# Designing a minibinder against the ATP synthase epsilon chain

The target was the epsilon chain of ATP synthase from Alteromonadaceae, a small subunit of the enzyme's central stalk. The binding site combined a long helix near its C-terminus with neighbouring strands and loops.

Target sequence: MNLDILLPNKVFAKHKNVLRVIVETLEGSYGILPNRRDCTAALAPGILTYEIESGKEIYIAIDQGIVVKKGNDVLVSVRQAIQGIGLSQLREAIKAEFLTLDEKQQEIRFAMDKLESSFLQRLTEFSTGAR

The starting binder had 68 residues and three helices: NLTEEEILLLYASEMVERWKAAFFFVINPEERPKVEEAFEDFQEKVAKAKSPEKIEELVDEFFEKIEQ

This is the structural model for those sequences.
């Protein structure tokens, strides 16, 4: 699979020959494999894991965003991403930078997360119905 | 210390950018001009929105435009 990880203003990472991608969605942990159906999902703040053909696993801390699989191509578009040397440091970065919200920010985020889920459902319907 | 309106605009602007990226990732090339036009209009209106409810209305208008 081809994996592209995007931030709003730049390409964070691009990788070819990815064997699997593991993400944290709003509905739980999800694995993306070459032979699975196309999908679109909203991502929760968490660890993205991808495995390359050497068997090496790569970890990226991500903030909220989306993942789209279309055939052999996977797009991950997120608010922020951090790639560190240790998994424990990535988990701390998620707590410190992605999960710390005041009460008003949480209310706005909750409302916007619901809109994003609805948008992604309609995108899926458009992409499967309009082709 | 951001105001409620500034927080809304920050989240909304970032969400629209990734929605646009997702859309152009999945659509066929012949759909692109129509979807690009619809996204330009949508982004301009979202930049002026003052509530999540207004953005929901704009999302409905966006999909009505591209589904014609």
């Amino acid at each position: 699979m081809n994996l592209d990880i995007l931030l709003p203003n730049k390409v964070f990472a691009k990788h070819k020959n990815v064997l699997r991608v593991i993400v944290e969605t709003l509905e739980g942990s999800y694995g993306i494999l070459p032979n699975r159906r196309d999908c679109t999902a909203a991502l929760a703040p968490g660890i993205l894991t991808y495995e390359i053909e050497s068997g090496k696993e790569i970890y990226i801390a991500i903030d909220q965003g989306i993942v789209v699989k279309k055939g052999n191509d996977v797009l991950v578009s997120v608010r922020q991403a951090i790639q560190g040397i240790g998994l424990s440091q990535l988990r701390e970065a998620i707590k410190a930078e992605f999960l710390t919200l005041d009460e008003k920010q949480q209310e706005i985020r909750f409302a916007m997360d619901k809109l994003e889920s609805s948008f992604l459902q309609r995108l899926t319907e458009f992409s499967t119905g309009a082709r | 210390n951001l105001t409620e309106e500034e927080i809304l605009l920050l989240y909304a602007s970032e969400m629209v950018e990734r929605w646009k990226a997702a859309f152009f990732f999945v659509i066929n090339p012949e759909e692109r001009p129509k979807v690009e036009e619809a996204f330009e209009d949508f982004q301009e209106k979202v930049a002026k929105a003052k509530s999540p409810e207004k953005i929901e209305e704009l999302v409905d208008e966006f999909f009505e435009k591209i589904e014609q």

All structures and binding effects described here came from computation, and none was measured. Each design carried substitutions in the binder and was compared with the working design, the best found up to that point.

## The first and third helices

The first design changed Glu4 to Met and Met15 to Arg. Glu4 had formed a salt bridge with target Lys104, and Met15 had rested against target Met112 and Glu116. The pair was predicted to leave a poorer binder and was dropped. Met4 lost its bridge but reached target Ile108. Arg15 paired with target Asp113 and Glu116 but sat near target Arg109, where repulsion may have offset the gain.

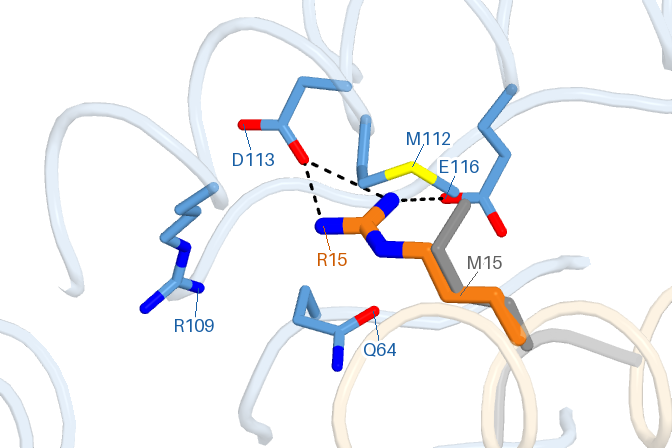
Met15 to Arg near target Arg109, Met112, Asp113 and Glu116, with the old side chain gray, the new one orange and target residues blue. Each close-up shows one of several predicted models, with close polar atoms joined by dashes; the description keeps to bonds found in a majority of the models.

Next came Phe23 to Tyr and Ile55 to Arg. Phe23 had touched target Phe119, Leu123 and Phe126, and Ile55 target Met112 and Leu115. This binder was expected to engage the target less tightly and was set aside. Tyr23 lost Phe119 and Arg55 lost Met112, suggesting that added polarity suited this hydrophobic face poorly.

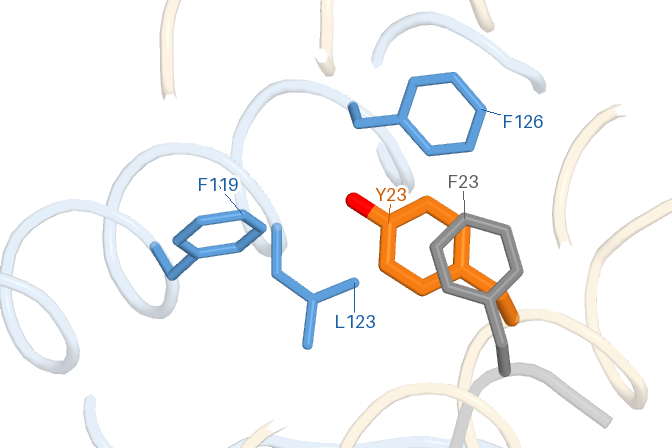
Phe23 to Tyr near target Phe119, Leu123 and Phe126.

Pro52 to Ile replaced a third-helix residue lying against target Ala111 and Met112. Predicted affinity was essentially unaltered, and proline stayed. Ile52 held only Met112, so the larger side chain apparently added nothing useful.

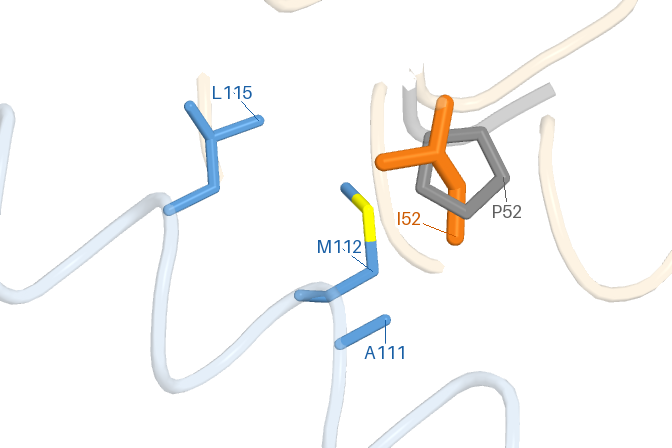
Pro52 to Ile near target Ala111, Met112 and Leu115.

Glu4 to Ala removed the charge that paired with target Lys104. The model left binding about as strong as before, and the substitution was not adopted. Ala4 still touched Lys104. The salt bridge probably contributed little, as is common where water competes for the charges.

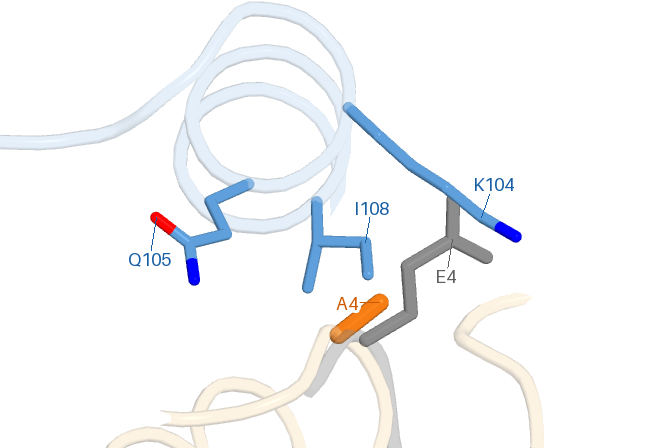
Glu4 to Ala near target Lys104, Gln105 and Ile108.

The following design combined Trp19 to Ala with Phe63 to Leu. Trp19 had hydrogen-bonded to target Glu116 and touched Phe119, while Phe63 had met target Phe119, Arg122 and Leu123. The pair sharply reduced predicted affinity and was discarded. The binder could not be placed reliably, perhaps because shrinking two aromatic residues hollowed out the interface.

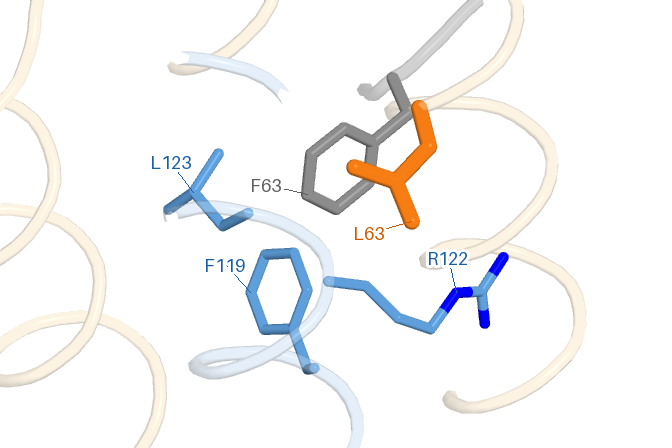
Phe63 to Leu near target Phe119, Arg122 and Leu123.

## The loop and the flanking contacts

Ile27 to Ala shortened a residue in the loop after the first helix, where it had leaned on target Phe126. For predicted binding this was beneficial, and it became the working design. Ala27 only grazed Phe126, but binder Val26 now reached that ring, so the smaller residue may have let the loop settle differently.

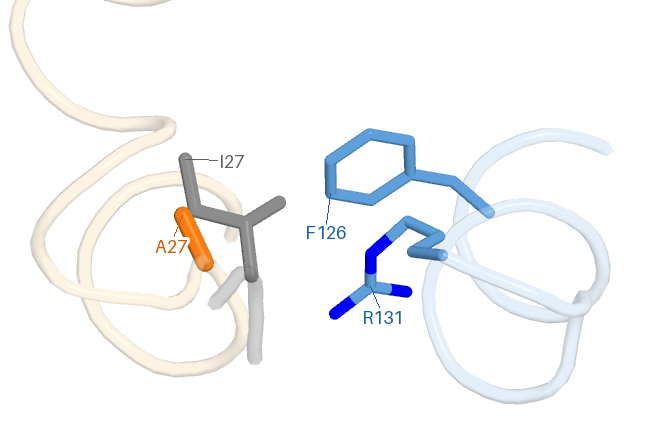
Ile27 to Ala near target Phe126 and Arg131.

Another design made the substitutions Leu8 to His, Tyr11 to Ser, Met15 to Val and Glu31 to Trp. On the target, Leu8 had brushed Ile108 and Met112, Tyr11 had touched Arg79, Ile108 and Arg109, Met15 had met Met112 and Glu116, and Glu31 had touched Phe126 and paired with Arg131. The result was a poorer predicted binder, which was not kept. His8 made no lasting contact, Ser11 had only a hydrogen bond to Arg79, Val15 scarcely reached Met112, and Trp31 lost the salt bridge. Thinner packing along the first helix was a plausible cause.

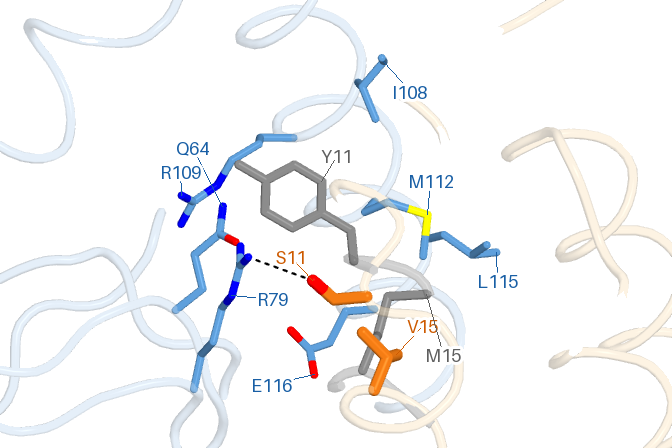
Tyr11 to Ser and Met15 to Val near target Arg79, Ile108, Met112 and Glu116.

Tyr11 to Met and Met15 to Ala revisited those contacts, together with Arg18 to Leu and Glu56 to Asp. Arg18 had touched target Gly65, Ile66 and Ser77 and paired with Glu116, and Glu56 had lain against target Leu115. This binder was expected to hold far less tightly and was dropped. Leu18 shifted toward target Val78 and Arg79, and Asp56 paired with target Lys114. However, Met11 lost Arg79, Ala15 made little contact, and binder Trp19 lost its hydrogen bond. No single substitution could be blamed.

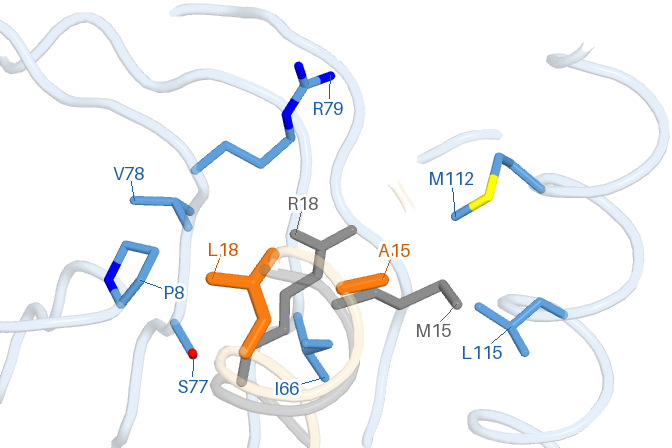
Arg18 to Leu and Met15 to Ala near target Ser77, Val78, Arg79, Met112 and Leu115.

## The face around target Phe119

Phe63 to Leu was then made alone, replacing a ring that touched target Phe119 and Arg122. Predicted affinity was compromised, so phenylalanine stayed. Leu63 kept both partners and added target Ser118, but binder Phe23 lost Phe119, hinting at looser packing nearby. The decline was milder than when Trp19 had also been replaced, which suggested that the tryptophan mattered.

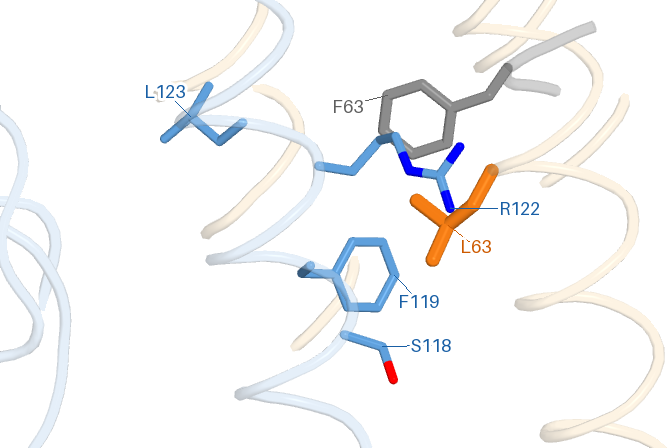
Phe63 to Leu near target Ser118, Phe119, Arg122 and Leu123.

Phe63 to Tyr was tried with Leu8 to Ala, Ala21 to Val and Glu31 to Met. Ala21 had lightly touched target Leu6, Leu75 and Ser77, and the other positions had the partners already described. The model indicated a greatly weakened interface, and the design was rejected. With no dependable bound arrangement, contacts could not explain the loss.

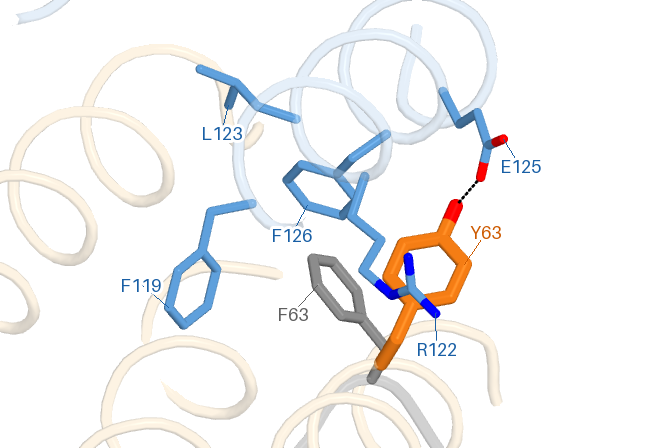
Phe63 to Tyr near target Phe119, Arg122, Leu123 and Phe126.

Glu4 to Phe was next combined with Phe63 to Leu. Glu4 had been touching target Lys104 and lying near the like-charged Glu107, while Phe63 still met target Phe119 and Arg122. The pair enhanced predicted affinity and entered the working design. Phe4 spread across target Lys104, Glu107 and Ile108, and Leu63 made a backbone hydrogen bond to Arg122. Since Leu63 alone had been unfavorable, the gain pointed to Phe4. Alanine here had been neutral, so the ring's broad contact probably mattered more than removing the charge.

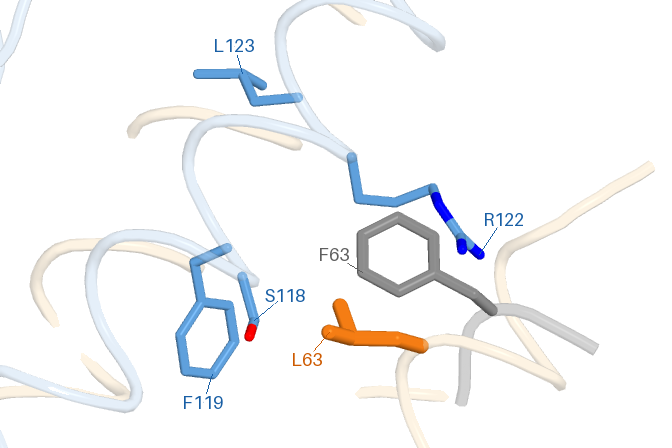
Phe63 to Leu near target Ser118, Phe119, Arg122 and Leu123.

## The target strands and the rim

The next design changed Tyr11 to Arg, Glu17 to Ala, Arg18 to Ile and Phe42 to Leu. On the target, Tyr11 had hydrogen-bonded to Arg79, Glu17 had touched Pro8 and Asn9, Arg18 had lain along Ser77 to Arg79 while pairing with Glu116, and Phe42 had met Phe119. The set was beneficial for predicted binding and was carried forward. Ile18 kept the strand contacts, including a backbone hydrogen bond to Ser77, Ala17 retained Pro8, and binder Glu56 gained a salt bridge with target Lys114. Yet Arg11 sat near the positive Arg79, Leu42 hardly reached Phe119, and Trp19 lost its hydrogen bond. The contacts did not clearly explain the gain.

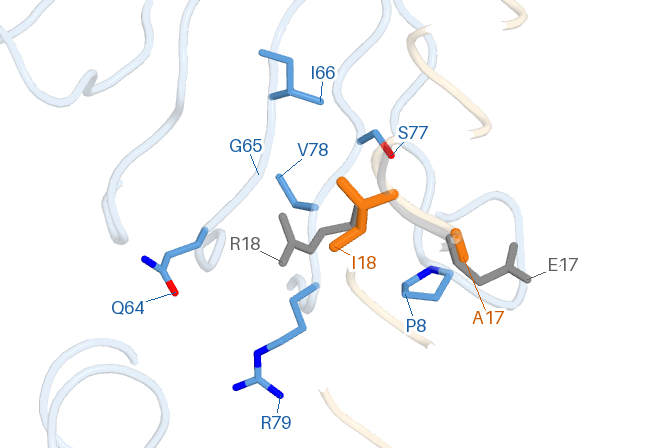
Arg18 to Ile and Glu17 to Ala near target Pro8, Ser77, Val78 and Arg79.

Ile7 to Leu accompanied Glu31 to Gln. Ile7 had touched target Lys104, Gln105 and Ile108, and Glu31 had paired with target Arg131. The predicted result was an essentially unchanged binder, so neither was retained. Leu7 kept the same partners, and Gln31 traded the bridge for contact with target Phe126, apparently at little cost.

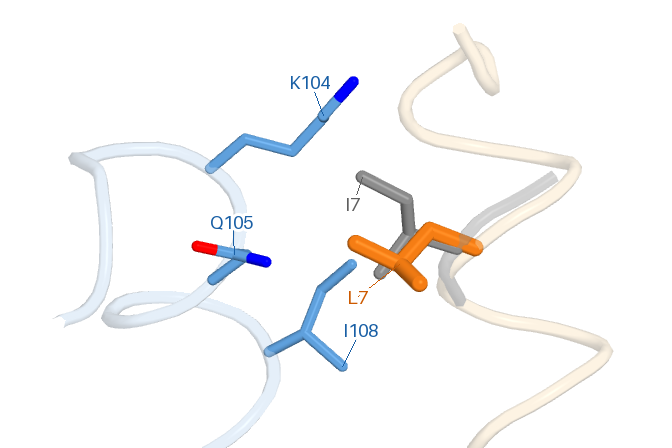
Ile7 to Leu near target Lys104, Gln105 and Ile108.

Val35 to Ala and Val59 to Lys replaced residues that had grazed target Phe126 and rested on target Phe119, respectively. This binder was expected to engage far less tightly and was discarded. Ala35 had no stable target contact, while Lys59 left Phe119 for target Leu115 and a hydrogen bond to Ser118. A charge at this hydrophobic position may have been costly.

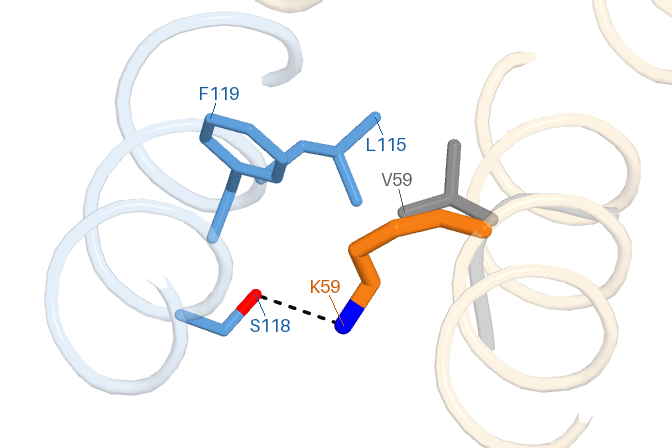
Val59 to Lys near target Leu115, Ser118 and Phe119.

Ala21 to Leu and Glu31 to Ala altered the light contact with target Leu6, Leu75 and Ser77 and the bridge to target Arg131. Predicted affinity was severely compromised, and both were dropped. No trustworthy complex emerged. Because the design with Gln31 had tolerated losing the bridge, and the one with Val21 had also fared very poorly, crowding at position 21 seemed the likelier cause.

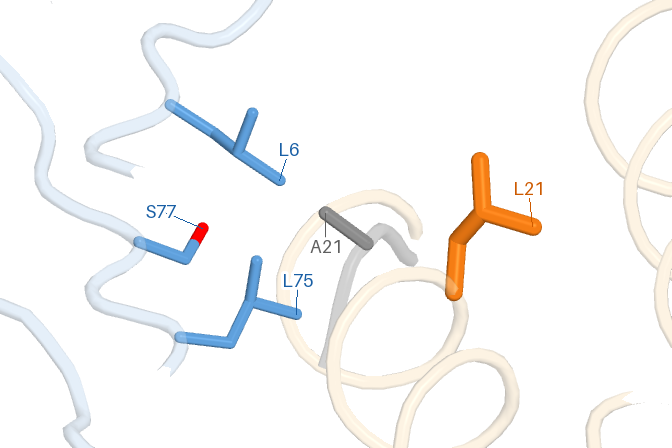
Ala21 to Leu near target Leu6, Leu75 and Ser77.

A further design carried Ala22 to Leu, Phe25 to Met, Val59 to Ile and Glu67 to Arg. On the target, Ala22 had touched Leu123, Phe25 had covered Val68, Lys70 and Asp73 to Leu75, Val59 had met Phe119, and Glu67 had paired with Arg122. The modelled interface was much weaker, and the set was rejected. Leu22 and Ile59 gained neighbours, but Met25 lost Val74 and a backbone hydrogen bond to Lys70, while Arg67 faced the positive Arg122. Those changes may have outweighed the added packing.

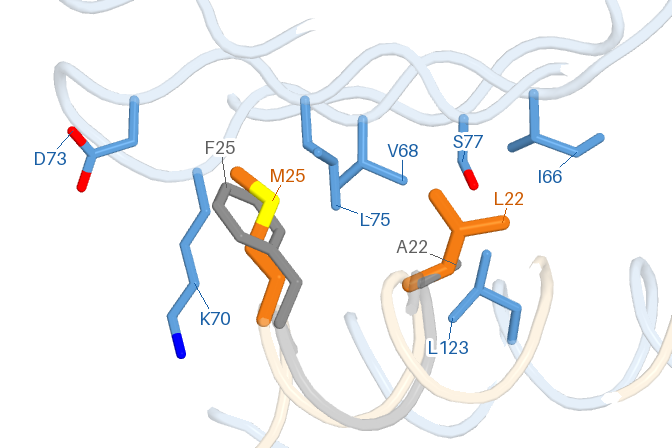
Phe25 to Met and Ala22 to Leu near target Val68, Lys70, Leu75 and Leu123.

## The third helix and its charged neighbours

Leu63 to Asp replaced a residue touching target Ser118, Phe119 and Arg122. It reduced predicted affinity, and leucine stayed. Asp63 formed a salt bridge with Arg122 but lost the other two partners, suggesting that an ion pair could not replace hydrophobic contact here.

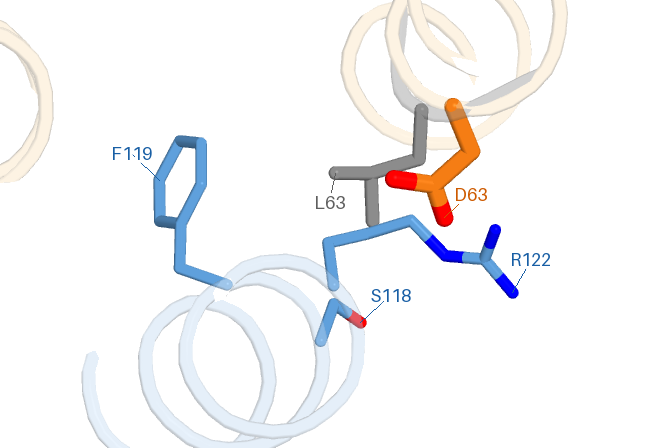
Leu63 to Asp near target Ser118, Phe119 and Arg122.

Glu31 to Arg and Glu56 to Asp altered residues paired with target Arg131 and Lys114, respectively. For predicted binding the pair was strongly detrimental and was not kept. Arg31 lay against Arg131 without a bridge, and Asp56 held Lys114 but lost target Leu115. Charge reversal and shorter reach could both have contributed.

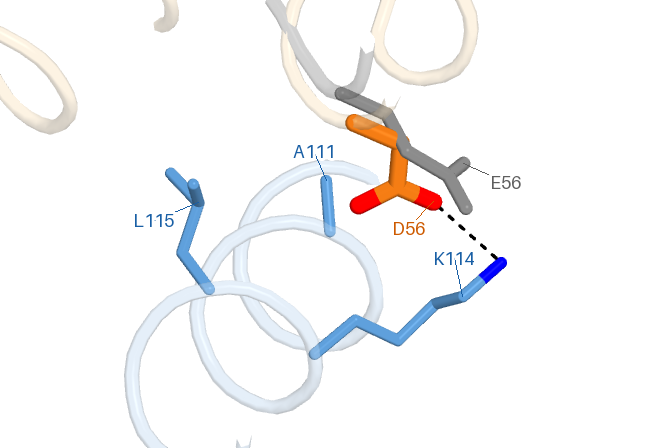
Glu56 to Asp near target Ala111, Lys114 and Leu115.

## What the target favors

The best design carried Phe4, Arg11, Ala17, Ile18, Ala27, Leu42 and Leu63. It was predicted to bind far better than the start, with a confidently modelled interface.

Final sequence: NLTFEEILLLRASEMVAIWKAAFFFVANPEERPKVEEAFEDLQEKVAKAKSPEKIEELVDEFLEKIEQ

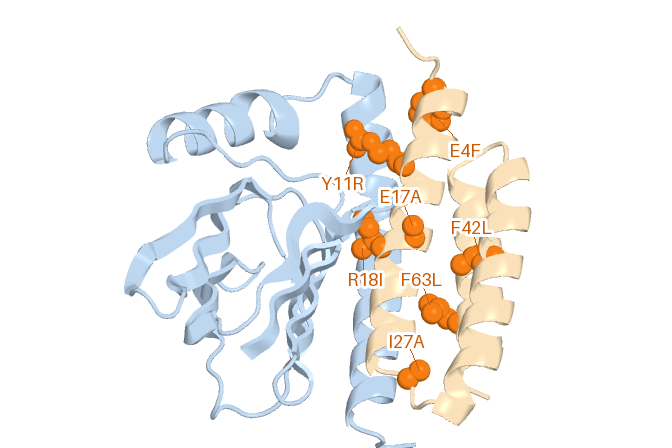
The final complex, with the target pale blue, the binder pale orange and side chains differing from the start as orange spheres.

The predictions favored hydrophobic coverage of the target helix from Met112 to Phe126, supplied by binder Met15, Trp19, Phe23, Val26, Ile55, Val59, Phe62 and Leu63. At position 63, phenylalanine had outperformed leucine in direct comparison, and leucine had outperformed aspartate. The predictions also favored an aromatic ring at binder position 4, beside target Ile108, and a small residue at 27. Binder Ile18 and Phe25 covered the target strands, with alanine apparently suiting the space at 21.

Binder glutamates at 14, 56 and 67 complemented target Arg79, Lys114 and Arg122, although bridges at positions 4 and 31 seemed dispensable. The changes to avoid, mostly inferred from combined substitutions, were shrinking Met15 or Trp19, enlarging Ala21, and placing charges on the binder's hydrophobic face, even when they formed new salt bridges.